The target is a DUF2794 domain-containing protein.

Target sequence: MPHLIRLSDYQNKPKAKNSKVFFDRAELTQLLGLYSEFVAKGDWRDYAIDHLSDAAMFSVFRHAHESPLLTVIKTTDHKRKRTGFQLFHGEKRIKKSQSLGEILSIMRDRPRLVRD

Starting binder: SPEMEAPLRSIELMLNIVEVYQENPENAFEALKELLKDEENFELSFDEDTNIITVTHLKFGGRVVYRQPPKPPQ

Predicted starting complex, target first:
């Protein structure tokens, strides 16, 4: 059983003094490319990119609501120099990987993730 | 193909918006105002209470949300 880490844990963190996490150009191209594909199919309507002091978040929405359908979170542990990605469905983490490609593959292959 | 050109142009502009933010996050809103001043399909807003910058693409959908950090102490 994977441990549940809530999305709110990232949204309430204190600001880090000197760390900044953001999606790089290659990552944004992949995320926006996938978004464009599923907008054309009618599955997603909107996206948001948030930059927090220790995380970057990419969210997609079925409707123009406050609650995202899916969220990709990028984090970097500057002490260990590790970059990781997490996929959330609503508030529930459904995948953690060091590979954005694996996260995107799950998003592409699981259209019923857009339910609930 | 003509259908692919519009999404690709939107991605390129969003990449530029991210790069402008990354160059100077503490002054990003003013830099984004200049970047987007002639772009009629974008809406830019700043919430002074939260320091949140929002860039909305009016034609193709999507928004980008940045938190402009406070300036460091001198």
């Amino acid at each position: 059983m994977p441990h549940l880490i809530r999305l709110s844990d990232y949204q309430n963190k204190p600001k880090a003094k000197n760390s900044k996490v953001f999606f790089d150009r290659a990552e944004l191209t992949q995320l926006l490319g996938l978004y464009s594909e599923f907008v054309a199919k009618g599955d997603w309507r909107d996206y948001a990119i948030d930059h927090l002091s220790d995380a970057a978040m990419f969210s997609v929405f079925r409707h123009a609501h406050e609650s995202p359908l899916l969220t990709v979170i990028k984090t970097t542990d500057h002490k260990r120099k590790r970059t990781g990605f997490q996929l959330f469905h609503g508030e529930k983490r459904i995948k953690k990987s060091q590979s954005l490609g694996e996260i995107l593959s799950i998003m592409r292959d699981r259209p019923r993730l857009v339910r609930d | 193909s003509p259908e692919m050109e519009a999404p690709l142009r939107s991605i390129e502009l969003m990449l530029n918006i991210v790069e402008v933010y990354q160059e100077n996050p503490e002054n990003a809103f003013e830099a984004l105002k200049e970047l987007l001043k002639d772009e009629e399909n974008f809406e830019l807003s700043f919430d002074e209470d939260t320091n949140i910058i929002t860039v909305t693409h009016l034609k193709f959908g999507g928004r980008v949300v940045y938190r402009q950090p406070p300036k460091p102490p001198q």

Every structure here is predicted, and every binding outcome is inferred from those structures rather than measured.

## Trial 1

What does I11Q/V65T do to the starting binder?

Predicted affinity increases, and this variant becomes the reference, the design on which further mutations are made. In the binder's helix, Ile11 only rests against target Leu32, whereas Gln11 also hydrogen-bonds to that residue's backbone and to target Ser36. On the binder's third strand, Thr65 keeps valine's branched shape and backbone pairing with target Ile49, adding hydrogen bonds to Asp50 and His51. Both mutations plausibly satisfy polar partners, but the binder also shifts, and neither can be credited alone.

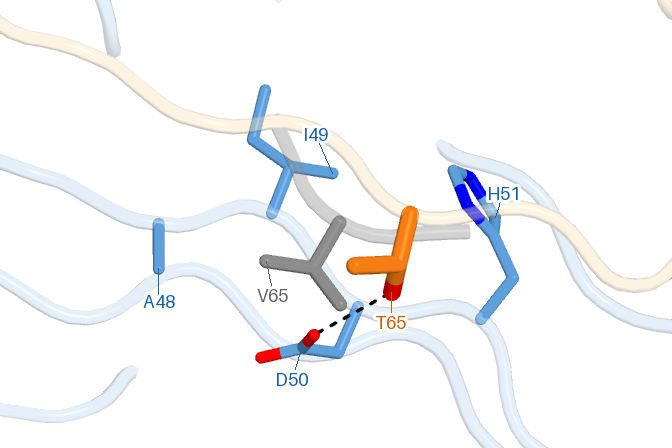
V65T is shown with the old side chain in gray, the new one in orange, and target Ala48, Ile49, Asp50 and His51 in blue. These views use one predicted model apiece and draw its polar contacts as dashes; the text counts only contacts that most of the models share.

## Trial 2

How does the third strand respond to G62N/Y66Q?

The variant scores below the reference. Binder Gly62 had a backbone hydrogen bond to target Asp46, and binder Tyr66 lay against target His51. The variant cannot be placed reliably, so crowding at 62 and loss of the ring at 66 are only possible causes.

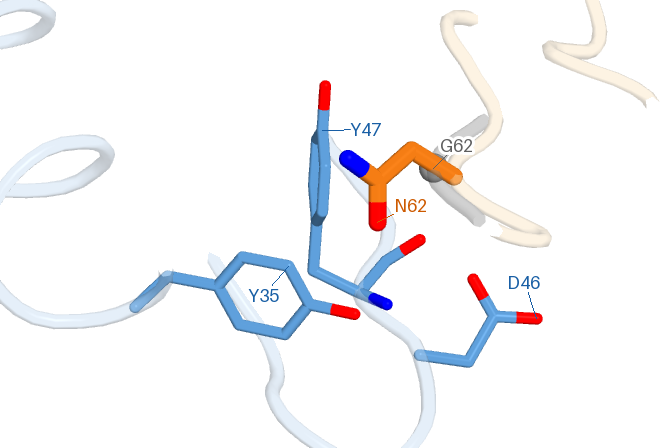
G62N is overlaid on the reference pose near target Tyr35, Asp46 and Tyr47.

## Trial 3

What follows from F60N/G61S, where a binder loop enters that strand?

The pair is predicted to destabilize the complex. Binder Phe60 only grazed target Tyr35, as binder Gly61 did target Asp46 and Tyr47. These faint contacts do not explain the result, and the variant's position is uncertain.

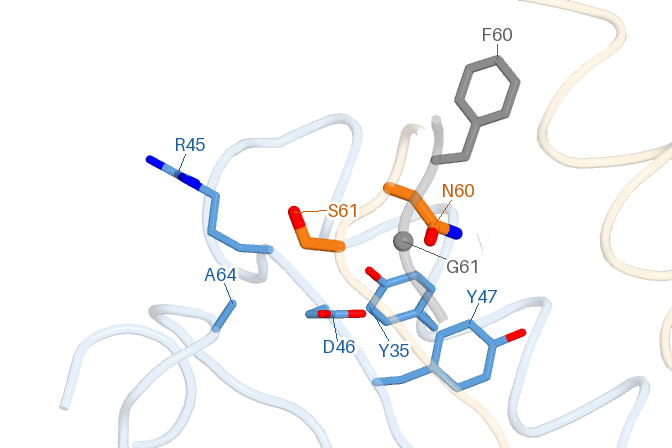
F60N/G61S is overlaid on the reference pose beside target Tyr35, Asp46 and Tyr47.

## Trial 4

How does Q22N/R63I compare with the reference?

Predicted affinity decreases, with no dependable binding arrangement. Gln22 in the binder helix touched target Phe22, while binder Arg63 paired with the target's strand backbone and formed a salt bridge to its Asp50. Asparagine has a shorter reach and isoleucine has no charge, so either mutation could contribute.

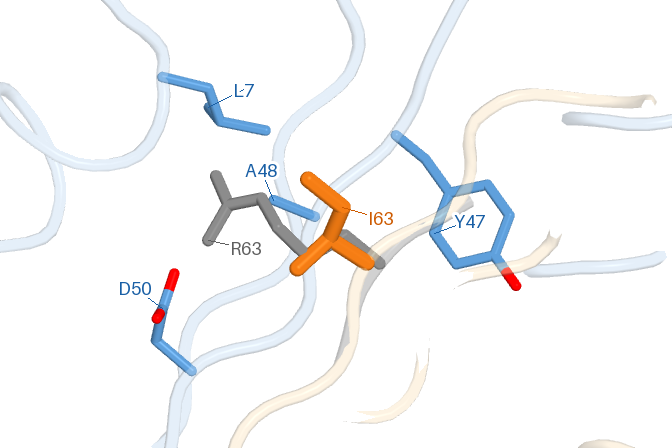
R63I appears with target Leu7, Tyr47, Ala48 and Asp50.

## Trial 5

What happens with V64Q/R67K on the binder strand?

Predicted affinity is essentially unchanged. Gln64 leans on target Ile49 as valine did, and Lys67, like arginine, only brushes the target. Binder Arg63 loses its salt bridge to target Asp50, and binder Thr65 its bond to target His51, without evident net cost. Neither mutation is kept.

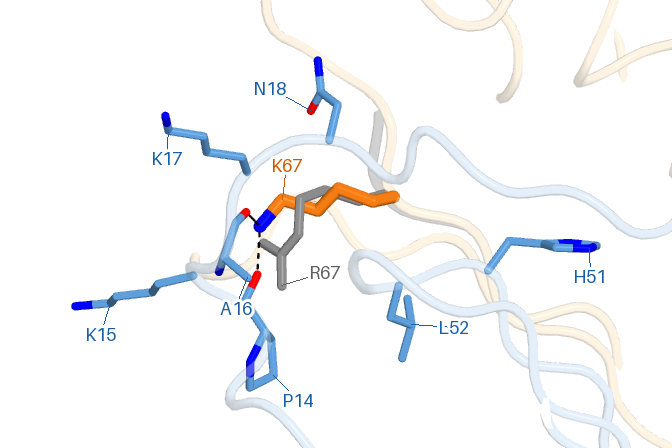
R67K is drawn with target Lys15, Ala16, Lys17, His51 and Leu52.

## Trial 6

Where does Q11Y/G62K rank?

It scores below the reference. Tyrosine replaces the binder amide that bonded to target Leu32 and Ser36, while lysine adds a long side chain where the binder backbone met target Asp46. Either may be too bulky, though no trustworthy pose is available to show this.

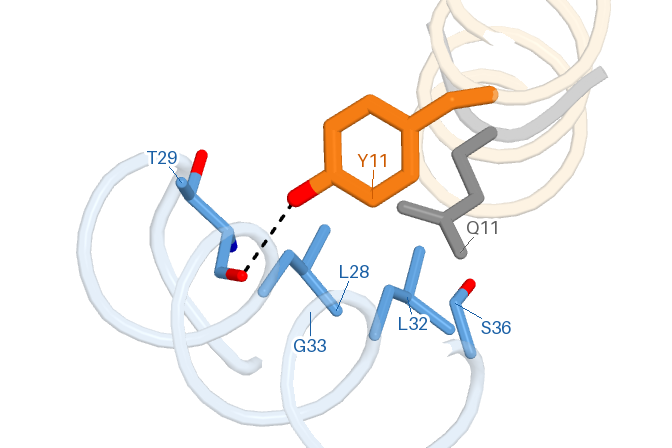
Q11Y is shown among target Leu28, Thr29, Leu32 and Ser36.

## Trial 7

What is the effect of P2E/N16D in the binder helix?

The variant scores about level with the reference and is not carried forward. Position 2 makes no lasting target contact as either residue. Asp16 turns asparagine's hydrogen bond with target Arg25 into a salt bridge, perhaps gaining little because charged groups must shed water to pair.

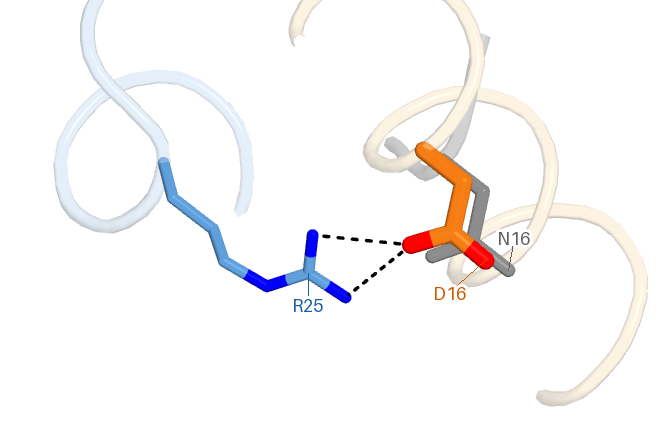
N16D is shown with target Arg25.

## Trial 8

How does N16D/E19K fare in the same helix?

Predicted affinity increases sharply, and both mutations enter the reference. Binder Asn16 and Glu19 engaged target Arg25, by a hydrogen bond and a salt bridge respectively, yet neither replacement holds a steady contact. Binder Gln11 meanwhile moves from target Leu32 and Ser36 to Arg25, Leu28 and Thr29. Trial 7 hints that E19K matters, alone or with Asp16, but the contacts do not explain so large a gain.

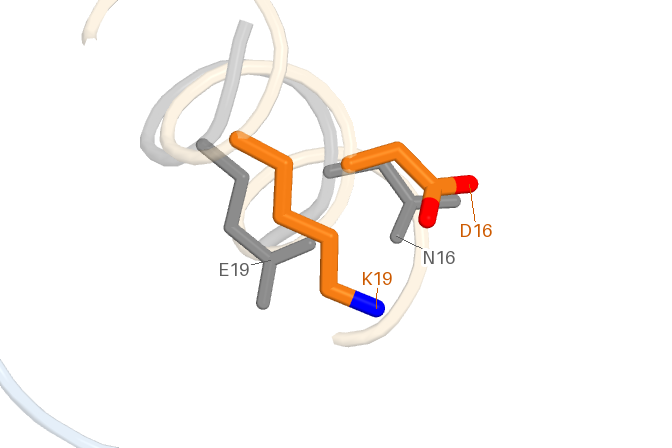
N16D/E19K is shown with the old binder overlaid on the new pose and no target residue near enough to draw.

## Trial 9

What comes of M14F/R63W?

This pair is predicted to destabilize the complex severely. From the binder helix, Met14 nestled among target Leu28, Leu32, Tyr47 and Ile49, while binder Arg63 paired with the backbone of the last two. Rigid rings may fit poorly where flexible chains sat, although the variant's placement is too uncertain to tell.

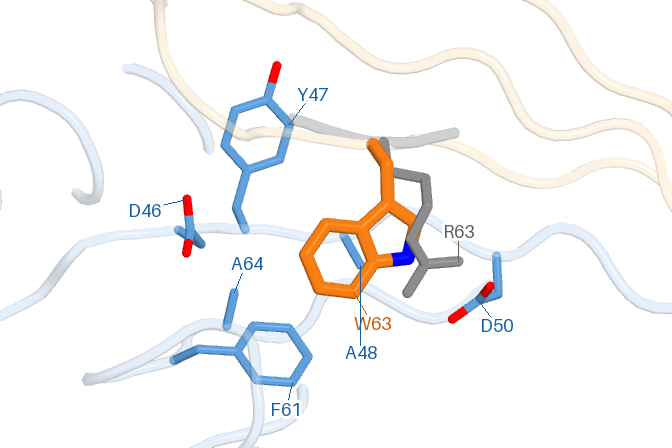
R63W appears near target Asp46, Tyr47, Ala48, Asp50 and Phe61.

## Trial 10

How does the interface respond to Q11M/P69L?

The modelled interface deteriorates greatly. Binder Met11 touches target Leu32 but gives up glutamine's hydrogen bonds to target Thr29 and the Arg25 backbone. In a binder loop, Leu69 meets target Asn18 as proline did. Lost polar bonding is a plausible cause, though binder Met14 and Tyr21 also part from target Leu28 and Ser19, respectively.

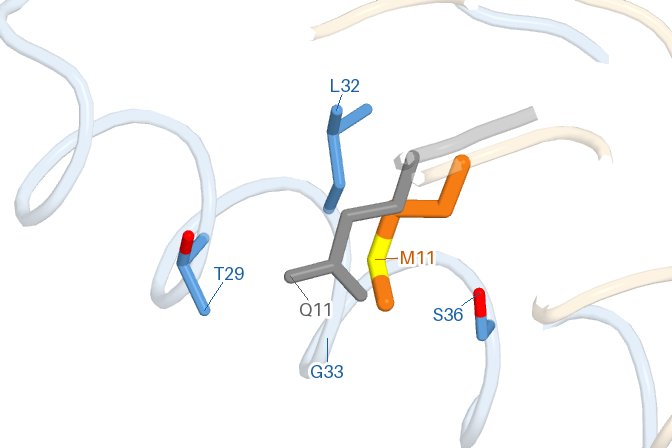
Q11M is shown near target Thr29, Leu32 and Ser36, with the old binder overlaid on the new pose.

## Trial 11

What does P7F/Y21I do in the binder helix?

The modelled interface improves, making this the reference. Pro7 scarcely reached the target, whereas Phe7 lies against its Tyr35, Ser36 and Val39. Ile21 keeps tyrosine's contact with target Phe22 but drops those with Ser19. The binder shifts, and its Gln11 returns to target Leu32 and Ser36. Added nonpolar burial or the removal of a helical proline may help, but the two mutations' effects cannot be separated.

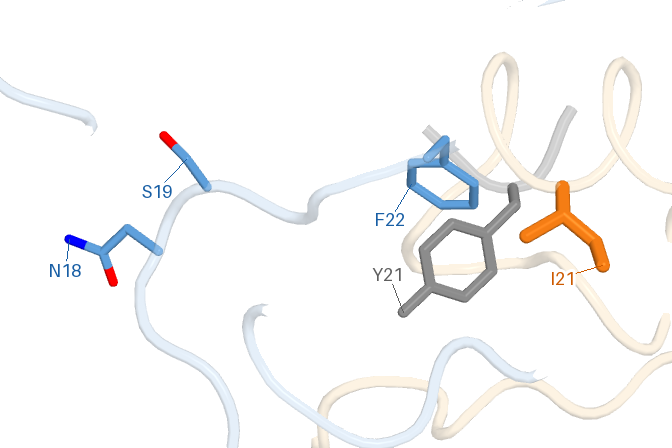
Y21I is drawn beside target Asn18, Ser19 and Phe22.

## Trial 12

Where does Q22W/T65I leave predicted affinity?

Predicted affinity decreases. Binder Trp22 contacts target Phe22, as glutamine did. Binder Ile65 preserves the strand pairing but has no hydroxyl to offer target Asp50, and binder Arg67 loses its backbone bond to target His51. As in trial 1, the result is consistent with a preference for threonine at 65.

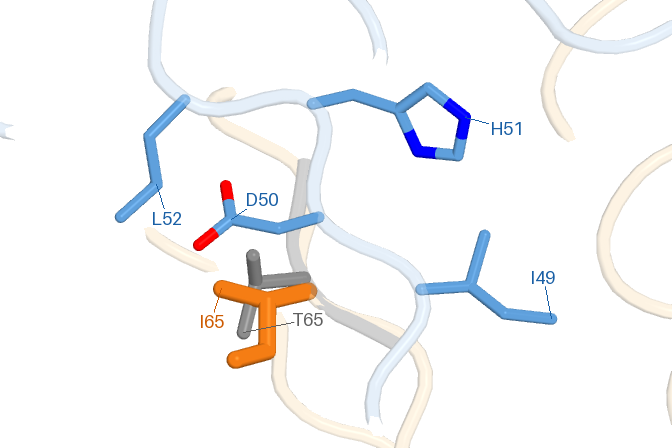
T65I appears with target Ile49, Asp50, His51 and Leu52.

## Trial 13

What happens when the binder's strands carry T56V/V64F?

The design scores below the reference. Position 56, on the second strand, has no persistent target contact before or after. Phe64 keeps valine's contact with target Ile49 and extends to His51, which loses contact with binder Val18. The ring may displace useful packing, or Val56 may affect the binder's own fold.

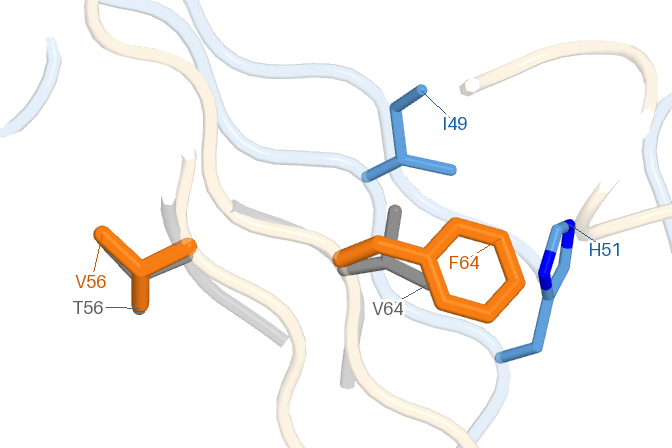
T56V/V64F is shown with target Ile49 and His51.

## Trial 14

How do the adjacent helix mutations M14L/L15Y perform?

They are predicted to destabilize the complex. Binder Met14 only skims target Tyr47 in this reference, while Leu14 settles against Leu32, Tyr47 and Ile49. Binder Tyr15 retains leucine's contacts with target Arg25 and Leu28 but not Leu32. Binder Gln11 loses its hydrogen bonds, and Asp16 the salt bridge it now makes to target Arg25, suggesting that the repacking costs polar contacts.

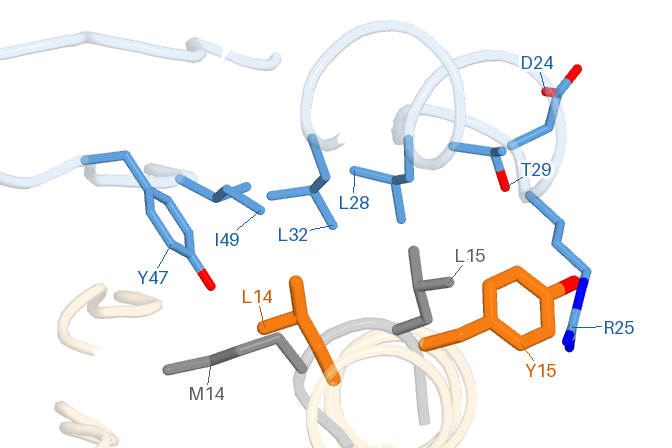
M14L/L15Y is drawn among target Arg25, Leu28, Leu32, Tyr47 and Ile49.

## Trial 15

What results from Q11N/T65Y?

The modelled interface deteriorates. The binder's shorter Asn11 still bonds to target Ser36 but not to the Leu32 backbone. Binder Tyr65 reaches target Leu7 and Ser8 while losing the hydrogen bond to Asp50, and binder Arg67 again unpairs from target His51. The added surface seemingly fails to make up for well-placed hydrogen bonds.

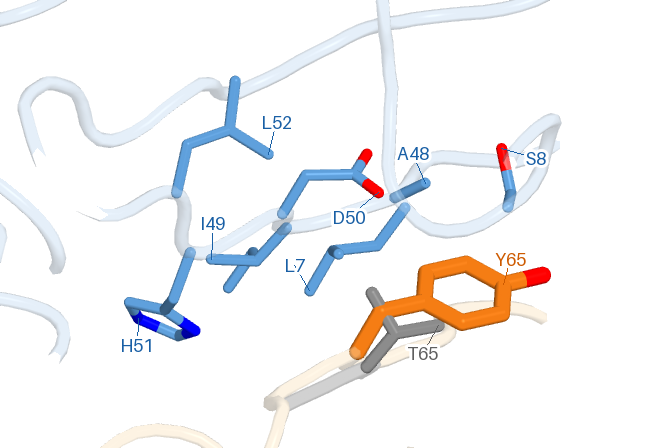
T65Y appears with target Leu7, Ser8, Ile49, Asp50 and His51.

## Trial 16

How does F7L/R67M measure up?

Predicted affinity holds roughly steady, and the reference stands. Binder Leu7 touches target Ser36 but lacks phenylalanine's reach to Tyr35 and Val39. Binder Met67 keeps the backbone bond to target His51 and trades Leu52 contacts for Lys17. Both positions may be tolerant, or the effects may cancel.

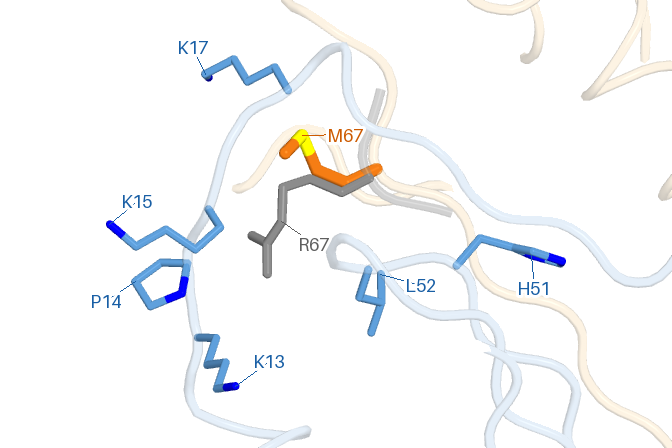
R67M is shown near target Lys17, His51 and Leu52.

## Trial 17

What does G62F/R63V do on the third strand?

It scores far below the reference. Binder Phe62 lies against target Tyr35 and Tyr47 but loses glycine's backbone bond to Asp46. Binder Val63 preserves arginine's strand pairing and contact with target Ala48, while binder Gln11 loses its bond to the target's Leu32 backbone. Replacing glycine may strain the strand, though the contacts do not fully explain the size of the drop.

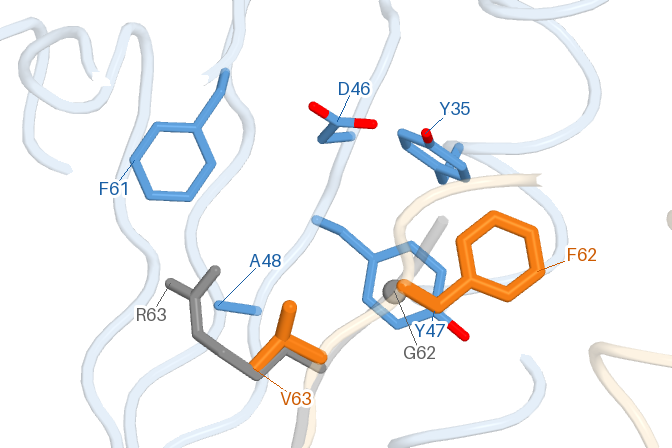
G62F/R63V is drawn with target Tyr35, Asp46, Tyr47, Ala48 and Phe61.

## What the target wants

The best design combines I11Q/V65T, N16D/E19K and P7F/Y21I. Its interface is confidently modelled, and its predicted affinity is far above that of the start.

Final binder: SPEMEAFLRSQELMLDIVKVIQENPENAFEALKELLKDEENFELSFDEDTNIITVTHLKFGGRVTYRQPPKPPQ

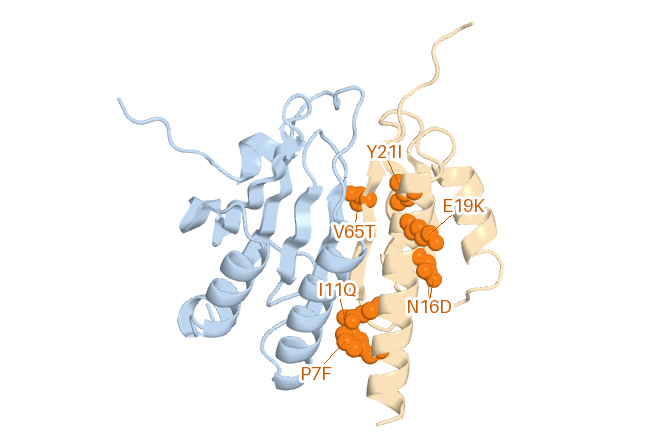
The whole final complex shows the target in pale blue and the binder in pale orange, with side chains that differ from the start as orange spheres.

The predictions favor a binder strand whose backbone at 63, 65 and 67 pairs with target Tyr47, Ile49 and His51. Along it, they favor glycine at 62, arginine at 63, a modest side chain at 64, and threonine at 65 to hydrogen-bond with target Asp50.

On the binder helix, they favor glutamine at 11, long enough to bond to both target Ser36 and the Leu32 backbone. Nonpolar residues suit binder position 7 near target Tyr35 and Val39, positions 15 and 18 near target Leu28, and position 21 near target Phe22. Binder Asp16 with Lys19 is strongly favored, for unclear reasons.

The predictions argue against replacing binder Gly62 or Arg63, putting hydrophobic residues at 11 or 65, or adding rings at 14, 15 or 64. Because every mutation comes with a partner, each single-position preference remains an inference.